The target is a DUF3617 family protein from Sphingomicrobium: MKHQLIITGALALALGACGGGTEEAAPAEEEAVAESLTPGAYELTLTTTSISSTDGTDPATALTMDDVVQRNICIGEDGQLPATALLEDGDTCELDSDRARRGRITQALTCTREGNGNLNLQVEGDFTADSIEGTVRTGTYFPGAGDYQLAQAFAATRTGDCS

The starting design is an 88-residue minibinder: QRELRDGGEFRLVMYPDPDDPDNPAEVEVNSKERPNGYLVLAKIKFYDPEDDEEDLIVRNRLFIVKTVDELIAALEEEFGAPVEIAEQ

In silico complex, binder last:
């Protein structure tokens, strides 16, 4: 329970008159702040905005500058962007941090790419009830060749119900 | 650890709130030698005091630096907070 909202049950009848018109924008936002994304189908795009080698060899990814990847994803009843939505195929990840509140999302993932080594993803963005956008920064830590840094812009907009 | 090395791991401490020195952030450092110095993954781990779920927040950053002192300076510039070597 996010204690601050008058609608929370913890403050109900005992106080009688909660909700004194105080703006609940502790994050200093002027607009309404979404608590989560609306469940449903979303069209996600990822656009490569930068990529560079960190070891002087060709990056071990098929992504190149300005590539656009499109996916359809389903956001479930938890109203959260699935951790897998932003991954390349074949990466196995653990979620080190997954925080979405006050219209902001932060995720940190530690991943393994079979045959290459570890990757770390940092997701940062802003969301409304039916849209989310932000950046994914990927850094590799490969003991062999193919080491790189990657940045992507992502955006997803609700298109309807999941089928 | 005062020296970066290939495959090195060590910890730093970051003090993001000068008014709460007893609540530092842990910085986990992993480094790998590269032609231009060391590729360093820094994972800054802290709890948001405004979060009633007590979820750990991790922010990671990559740097290419030659020394621990350069890494500390880069972290201090990036986060605007003092950083020092953690005691083991």
């Amino acid at each position: 329970m996010k204690h601050q909202l008058i609608i929370t049950g913890a403050l109900a009848l005992a106080l009688g008159a909660c909700g004194g018109g105080t703006e609940e924008a502790a994050p200093a936002e002027e607009e309404a702040v979404a608590e989560s994304l609306t469940p449903g189908a979303y069209e996600l795009t990822l656009t490569t905005t930068s990529i560079s080698s960190t070891d002087g060899t060709d990056p071990a990814t098929a992504l190149t500058m300005d590539d656009v990847v499109q996916r359809n994803i389903c956001i479930g009843e938890d109203g959260q962007l699935p951790a897998t939505a932003l991954l390349e195929d074949g990466d196995t990840c653990e979620l080190d941090s997954d925080r979405a509140r006050r219209g902001r999302i932060t995720q940190a993932l530690t991943c393994t790419r079979e045959g290459n080594g570890n990757l770390n993803l940092q997701v940062e963005g802003d969301f409304t009830a039916d849209s989310i956008e932000g950046t994914v920064r990927t850094g590799t830590y490969f003991p062999g060749a193919g080491d790189y840094q990657l940045a992507q812009a992502f955006a997803a907009t609700r298109t309807g119900d999941c089928s | 650890q005062r020296e970066l090395r290939d495959g090195g791991e060590f910890r730093l401490v970051m003090y993001p709130d000068p008014d709460d020195p007893d609540n530092p952030a842990e910085v986990e450092v992993n480094s790998k030698e590269r032609p231009n110095g060391y590729l360093v993954l820094a994972k800054i781990k802290f709890y948001d005091p405004e979060d009633d779920e007590e979820d750990l927040i991790v922010r990671n950053r990559l740097f290419i630096v030659k020394t621990v002192d350069e890494l500390i300076a880069a972290l201090e510039e990036e986060f605007g907070a003092p950083v020092e070597i953690a005691e083991q």

The site lies mostly on the target's β-strands. It includes charged residues such as Asp96, Arg99, Arg101, Glu124 and Arg137, polar ones such as Asn120, Gln122 and Gln149, and Gly139 and Tyr141. Nearby target loops add Thr54, Asp55, Arg102, Phe142 and Asp147. The binder faces this surface with its second, third and fourth strands and a loop. All structures and binding effects here are computed, and would need experiments to confirm them.

We begin with Ser31Thr, on the binder's second strand, where serine makes no lasting contact with the target. The variant ranks about level with the starting design, which stays in place. The backbone of Thr31 hydrogen-bonds to target Tyr141, and binder Leu62 gains a backbone hydrogen bond to Gln149. Extra modelled contacts evidently need not improve a design.

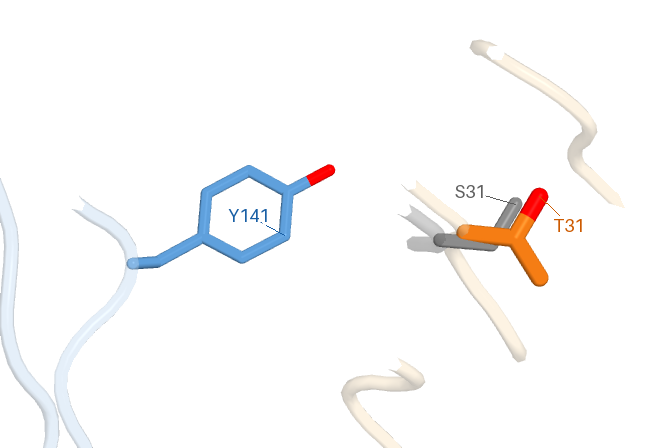
Ser31Thr beside target Tyr141, with the old side chain in gray, the new one in orange and target residues in blue. Throughout, dashed lines are the polar contacts of just the one model drawn; the discussion ignores those that don't recur across predictions.

Arg34Leu, on the same strand, replaces an arginine that forms a salt bridge with target Asp147 and a hydrogen bond to the backbone of Phe142. The result is a predicted loss. The binder cannot be placed reliably, so there are no new contacts to read, but a leucine side chain can supply neither interaction.

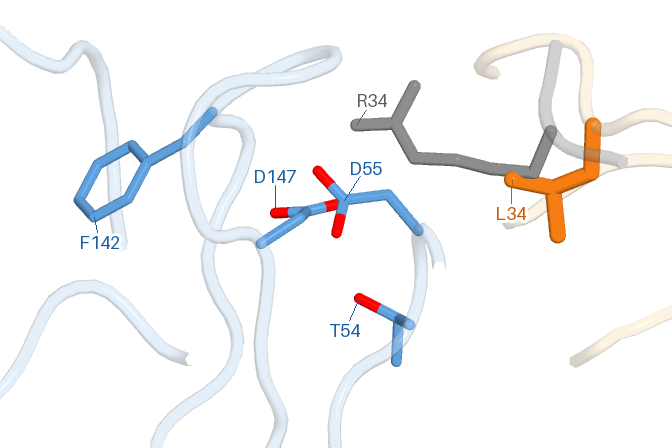
Arg34Leu with target Thr54, Asp55, Phe142 and Asp147.

Arg34Met puts a longer, more flexible side chain in place of that link to Asp147 and Phe142. It ranks lower, and its position on the target is uncertain. Methionine has some of arginine's reach, which suggests that reach is insufficient without the charged, hydrogen-bonding tip.

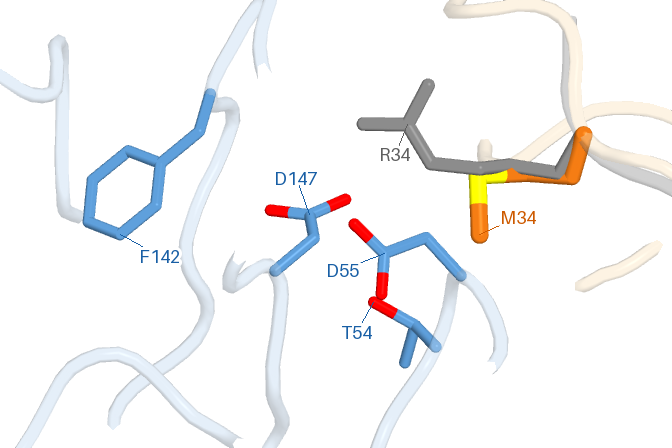
Arg34Met laid onto the earlier pose, with target Asp55, Phe142 and Asp147.

Leu39Glu + Glu50Leu changes two regions. Leu39, on the binder's third strand, only grazes target Thr140, Tyr141, Asp147 and Gln149, while Glu50, in a loop, forms a salt bridge with target Arg102. The pair gives a predicted loss, with no dependable binding geometry. Glu39 might be repelled by Asp147, and Leu50 gives up a charge pair, but we cannot separate the two effects.

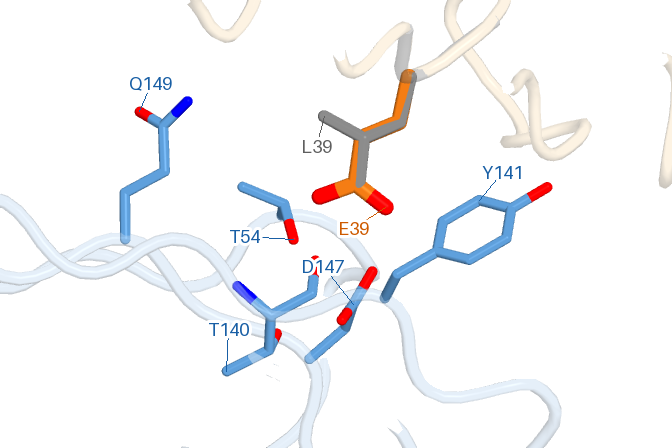
Leu39Glu laid onto the earlier pose, with target Thr140, Tyr141, Asp147 and Gln149.

Arg34Lys + Lys43Arg exchanges one basic residue for another at two places. Arg34 holds target Asp147 and Phe142, and Lys43, on the third strand, pairs with target Asp96. This variant ranks lower and yields no trustworthy model of the complex. Both charges are preserved, so side-chain shape or hydrogen-bond geometry probably matters, though either mutation could be responsible.

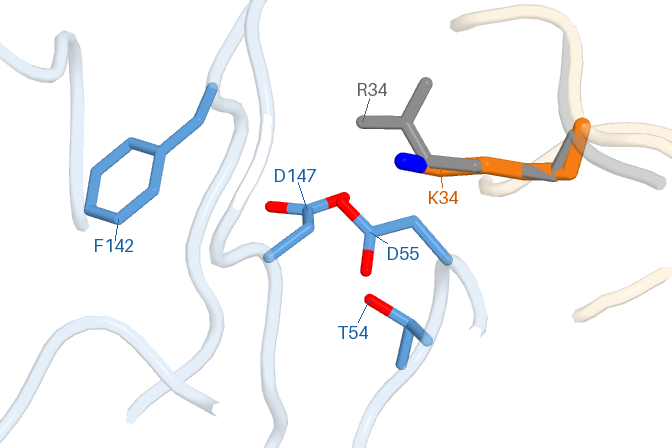
Arg34Lys laid onto the earlier pose, with target Asp55, Phe142 and Asp147.

Arg34Val replaces the arginine's contacts to Asp147 and Phe142 with a small, branched side chain. It too ranks below the starting design, and the binder's placement is unresolved. Valine generally suits a β-strand, but that seems not to compensate for losing the polar contacts.

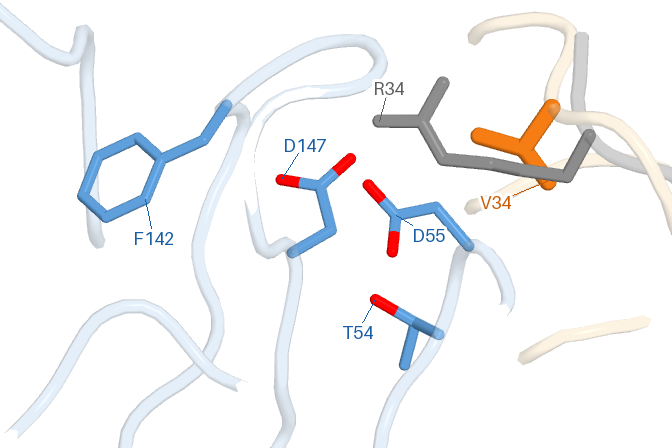
Arg34Val with target Thr54, Asp55, Phe142 and Asp147.

Arg34Trp offers a large aromatic ring where arginine meets Asp147 and Phe142. The outcome is a predicted loss, again without a reliable pose. Tryptophan can donate a hydrogen bond but carries no charge. Taken together, the substitutions suggest that this spot favors arginine's guanidinium group, which combines positive charge with several hydrogen-bond donors.

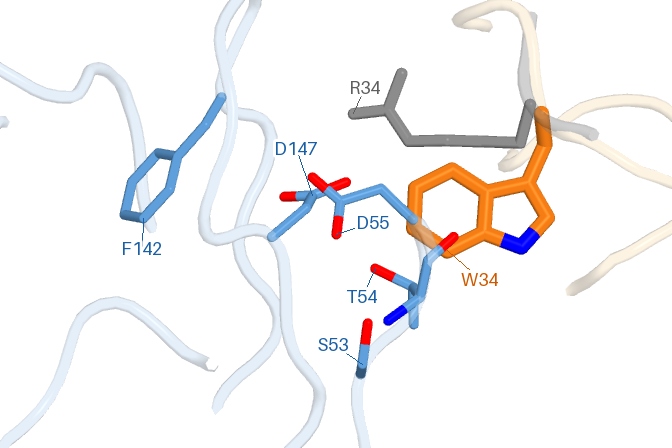
Arg34Trp laid onto the earlier pose, with target Ser53, Asp55, Phe142 and Asp147.

Asn30Phe + Glu50Trp introduces aromatic residues at a second-strand position that brushes target Tyr141 and at the loop position paired with target Arg102. The ranking is essentially unchanged, and the starting design remains the best design so far. Both rings make only glancing contact with those same neighbors. Elsewhere, binder Lys32 hydrogen-bonds to the Phe142 backbone and Leu39 rests against Thr54. The Glu50 salt bridge looks dispensable, unless these gains mask its loss.

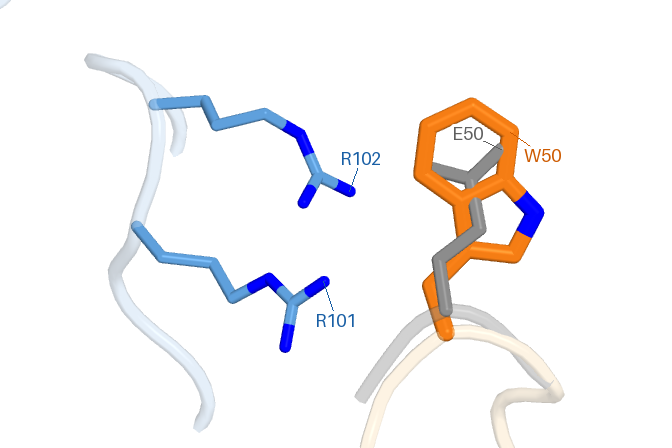
Glu50Trp with target Arg101 and Arg102.

Asn60Arg falls on the binder's fourth strand, where asparagine lies against target Gln122 and hydrogen-bonds to it through its own backbone. The variant ranks lower, and no convincing arrangement of the complex emerges. A long, charged side chain may fit poorly where the two backbones come close.

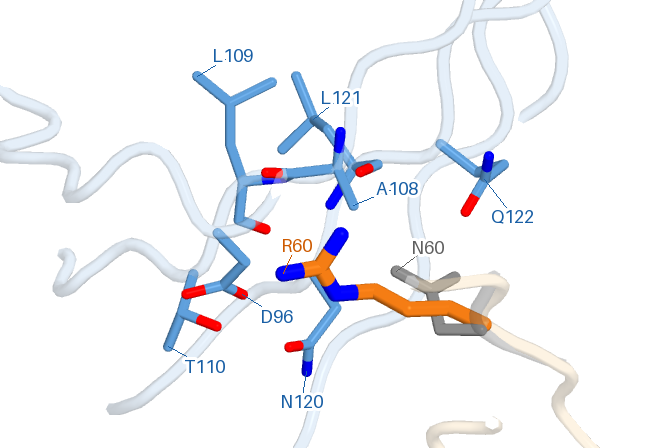
Asn60Arg laid onto the earlier pose, with target Ala108, Asn120, Leu121 and Gln122.

Leu39Lys changes the leucine that sits loosely beside target Thr140, Tyr141, Asp147 and Gln149. This is a predicted gain, and it becomes the best design so far. Lys39 forms a salt bridge with Asp147, hydrogen-bonds to Thr54 and to the backbones of Thr140 and Tyr148, and lies against Thr54, Tyr141 and Gln149. Its amino group apparently reaches a cluster of oxygen atoms that leucine cannot use. That also fits the earlier loss with Glu39, although that variant had a second mutation.

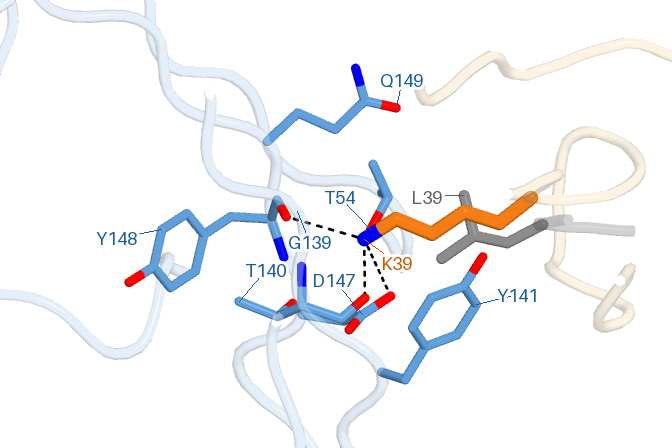
Leu39Lys with target Thr54, Thr140, Tyr141, Asp147, Tyr148 and Gln149.

On the Lys39 design, Lys43Arg + Phe46Tyr alters the partner of target Asp96 and a third-strand residue with no persistent target contact. The pair ranks higher, and both mutations are carried forward. Arg43 keeps the salt bridge and adds a hydrogen bond to target Asn120, while Tyr46 stays off the interface. Binder Leu62 now touches Gln149, and Glu50 loses its bridge to Arg102. Arginine's extra hydrogen bond is a plausible cause, but neither mutation is tested alone. The result does shift suspicion for the Arg34Lys + Lys43Arg loss toward Lys34.

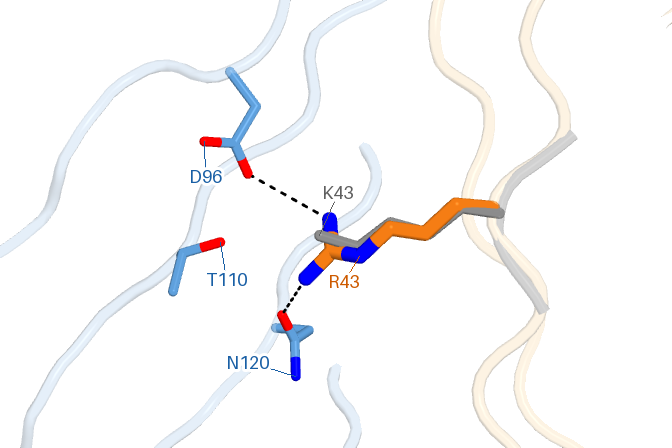
Lys43Arg with target Asp96, Thr110 and Asn120.

Asp51Asn neutralizes a binder loop residue that lies against target Arg99 and Arg101 and forms salt bridges with both. It ranks lower than the best design so far. Asn51 retains only contact with Arg101, although Glu50 recovers its bridge to Arg102. Because the two side chains are nearly the same shape, the missing negative charge is the likely cause.

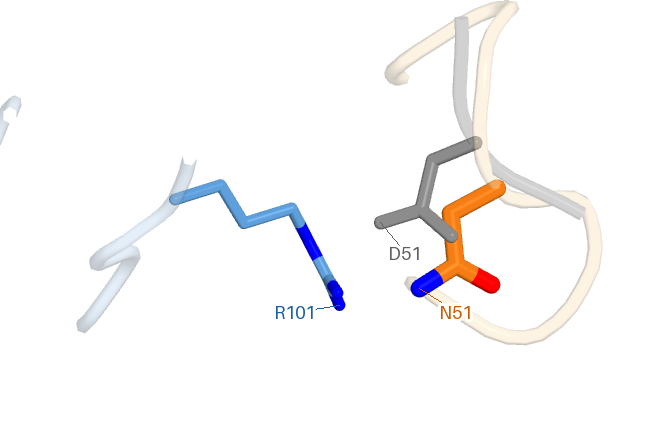
Asp51Asn with target Arg101, the old binder laid onto the new pose.

Asn60Leu puts a nonpolar side chain of similar size at the fourth-strand position that contacts target Gln122. The predicted loss is large, and the binder has no well-defined placement. Leucine and arginine could both make a backbone hydrogen bond in principle, so their losses point to the side chain. A compact polar amide seems to suit this spot.

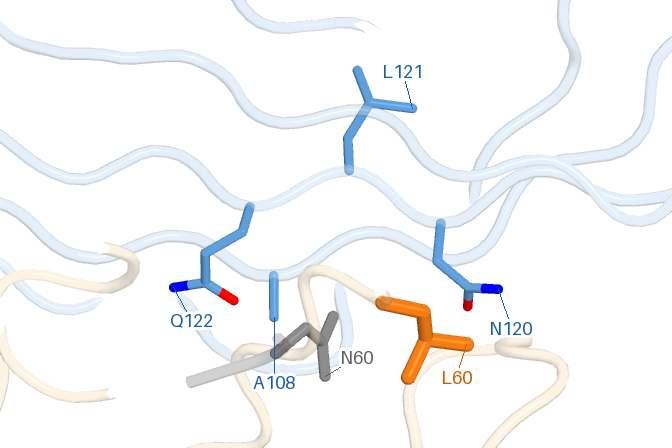
Asn60Leu laid onto the earlier pose, with target Ala108, Asn120, Leu121 and Gln122.

Asp51Met replaces the aspartate bridging target Arg99 and Arg101 with a flexible nonpolar residue. The variant ranks lower. Met51 still lies against both arginines, but the salt bridges are gone. Glu50 again pairs with Arg102, and binder Leu62 loses contact with Gln149. As with Asn51, contact without charge appears to be a poor substitute.

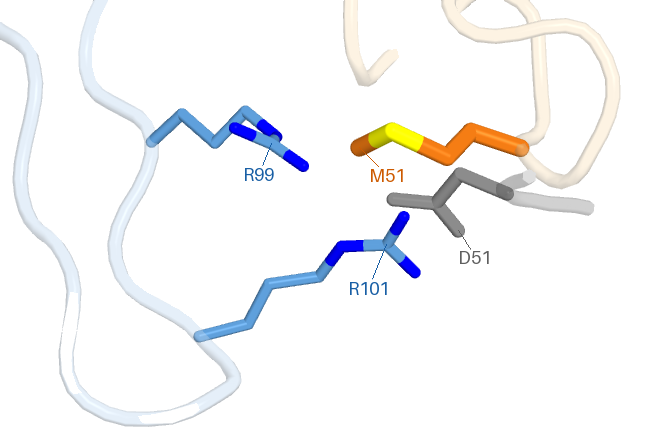
Asp51Met with target Arg99 and Arg101, the old binder laid onto the new pose.

Asp48Phe changes another acidic loop residue, which in the best design so far touches target Arg99 and forms salt bridges with Arg99 and Arg102. A predicted loss follows. Phe48 keeps only the packing against Arg99, and binder Asp51 and Asn60 lose packing contacts. New interactions, including a bridge from binder Asp55 to Arg99, do not make up the difference. This arginine-rich patch probably prefers a carboxylate to a ring.

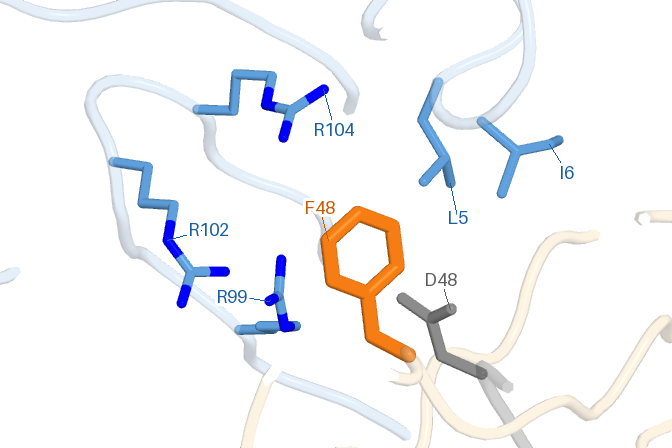
Asp48Phe with target Arg99, Arg102 and Arg104.

Leu41Val shortens a third-strand side chain that rests on target Asn120. It ranks far lower. Val41 scarcely reaches Asn120, while binder Asn60 loses its packing on Gln122 and Leu62 its contact with Gln149. Removing just one carbon seems to loosen the neighboring strand's fit, suggesting that Leu41 supports more of the interface than its own contact implies.

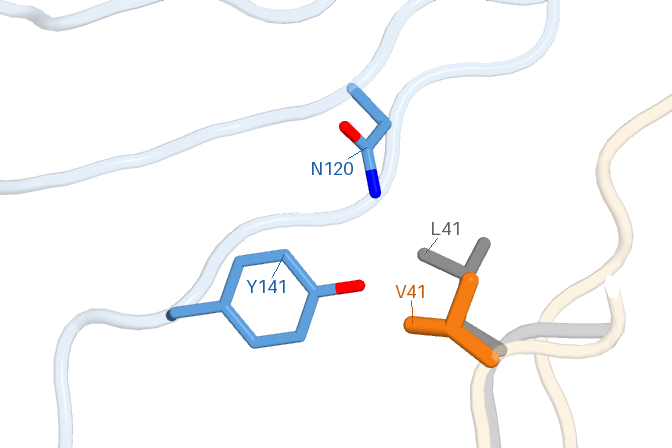
Leu41Val with target Asn120 and Tyr141.

Leu62Phe enlarges the fourth-strand residue that lies over target Gly139 and Gln149. It brings a large predicted gain and is kept. Phe62 retains those contacts and extends to Asn120, Arg137 and Thr138. Binder Asn60 also gains a hydrogen bond to the Leu121 backbone, and Arg34 settles against target Asp55. Glycine has no side chain, so Gly139 probably leaves a shallow hollow that a flat ring covers better than leucine does.

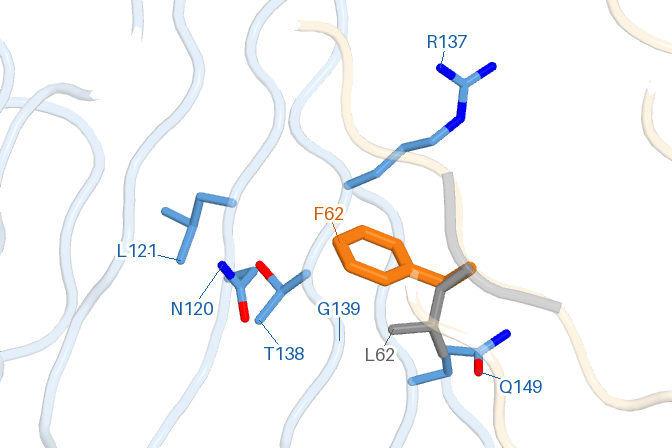
Leu62Phe with target Asn120, Arg137, Thr138, Gly139 and Gln149.

The best design overall carries Leu39Lys + Lys43Arg + Phe46Tyr + Leu62Phe. It ranks far higher than the starting design, and its interface is predicted with confidence.

Its sequence is: QRELRDGGEFRLVMYPDPDDPDNPAEVEVNSKERPNGYKVLARIKYYDPEDDEEDLIVRNRFFIVKTVDELIAALEEEFGAPVEIAEQ

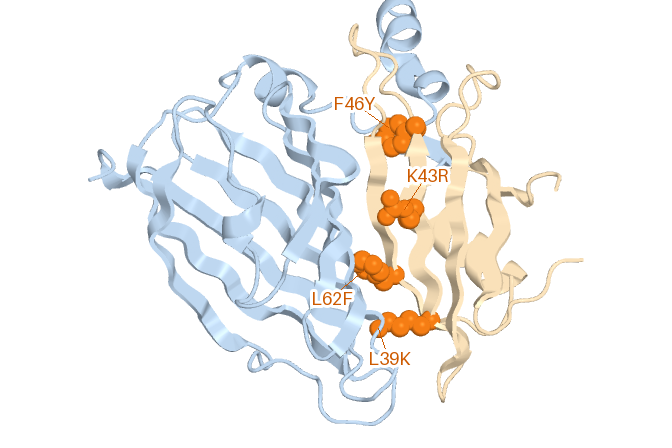
The final complex, with the target in pale blue, the binder in pale orange and the side chains that differ from the start as orange spheres.

For this target, the predictions favor a closely fitted center flanked by complementary charges. In the center, they favor phenylalanine at binder position 62 over target Gly139, the full length of leucine at 41 against Asn120, and asparagine at 60 beside Leu121 and Gln122. Binder Val58 and Asn60 make backbone hydrogen bonds to target Ser97 and Gln122 in the final model, helping to align the fourth strand.

Around target Asp147, the predictions favor arginine at binder position 34 and lysine at 39, whose amino group also reaches nearby backbone oxygens. Target Asp96 pairs with a basic residue at 43, where the best design has arginine, introduced together with Tyr46. Binder Arg59 and Arg61 pair with target Glu124, although these positions were not varied. Facing target Arg99, Arg101 and Arg102, the preference is for negative charge, supplied by binder Asp48 and Asp51.

The changes to avoid, by these predictions, are replacing Arg34, shortening Leu41, putting leucine or arginine at 60, and neutralizing Asp48 or Asp51. Threonine at 31, and aromatic rings at 30 and 50 together, are tolerated but bring no predicted benefit. Added hydrophobic bulk is favored where it fits the target's surface, as at 62, and disfavored where it displaces a well-placed charge or polar group.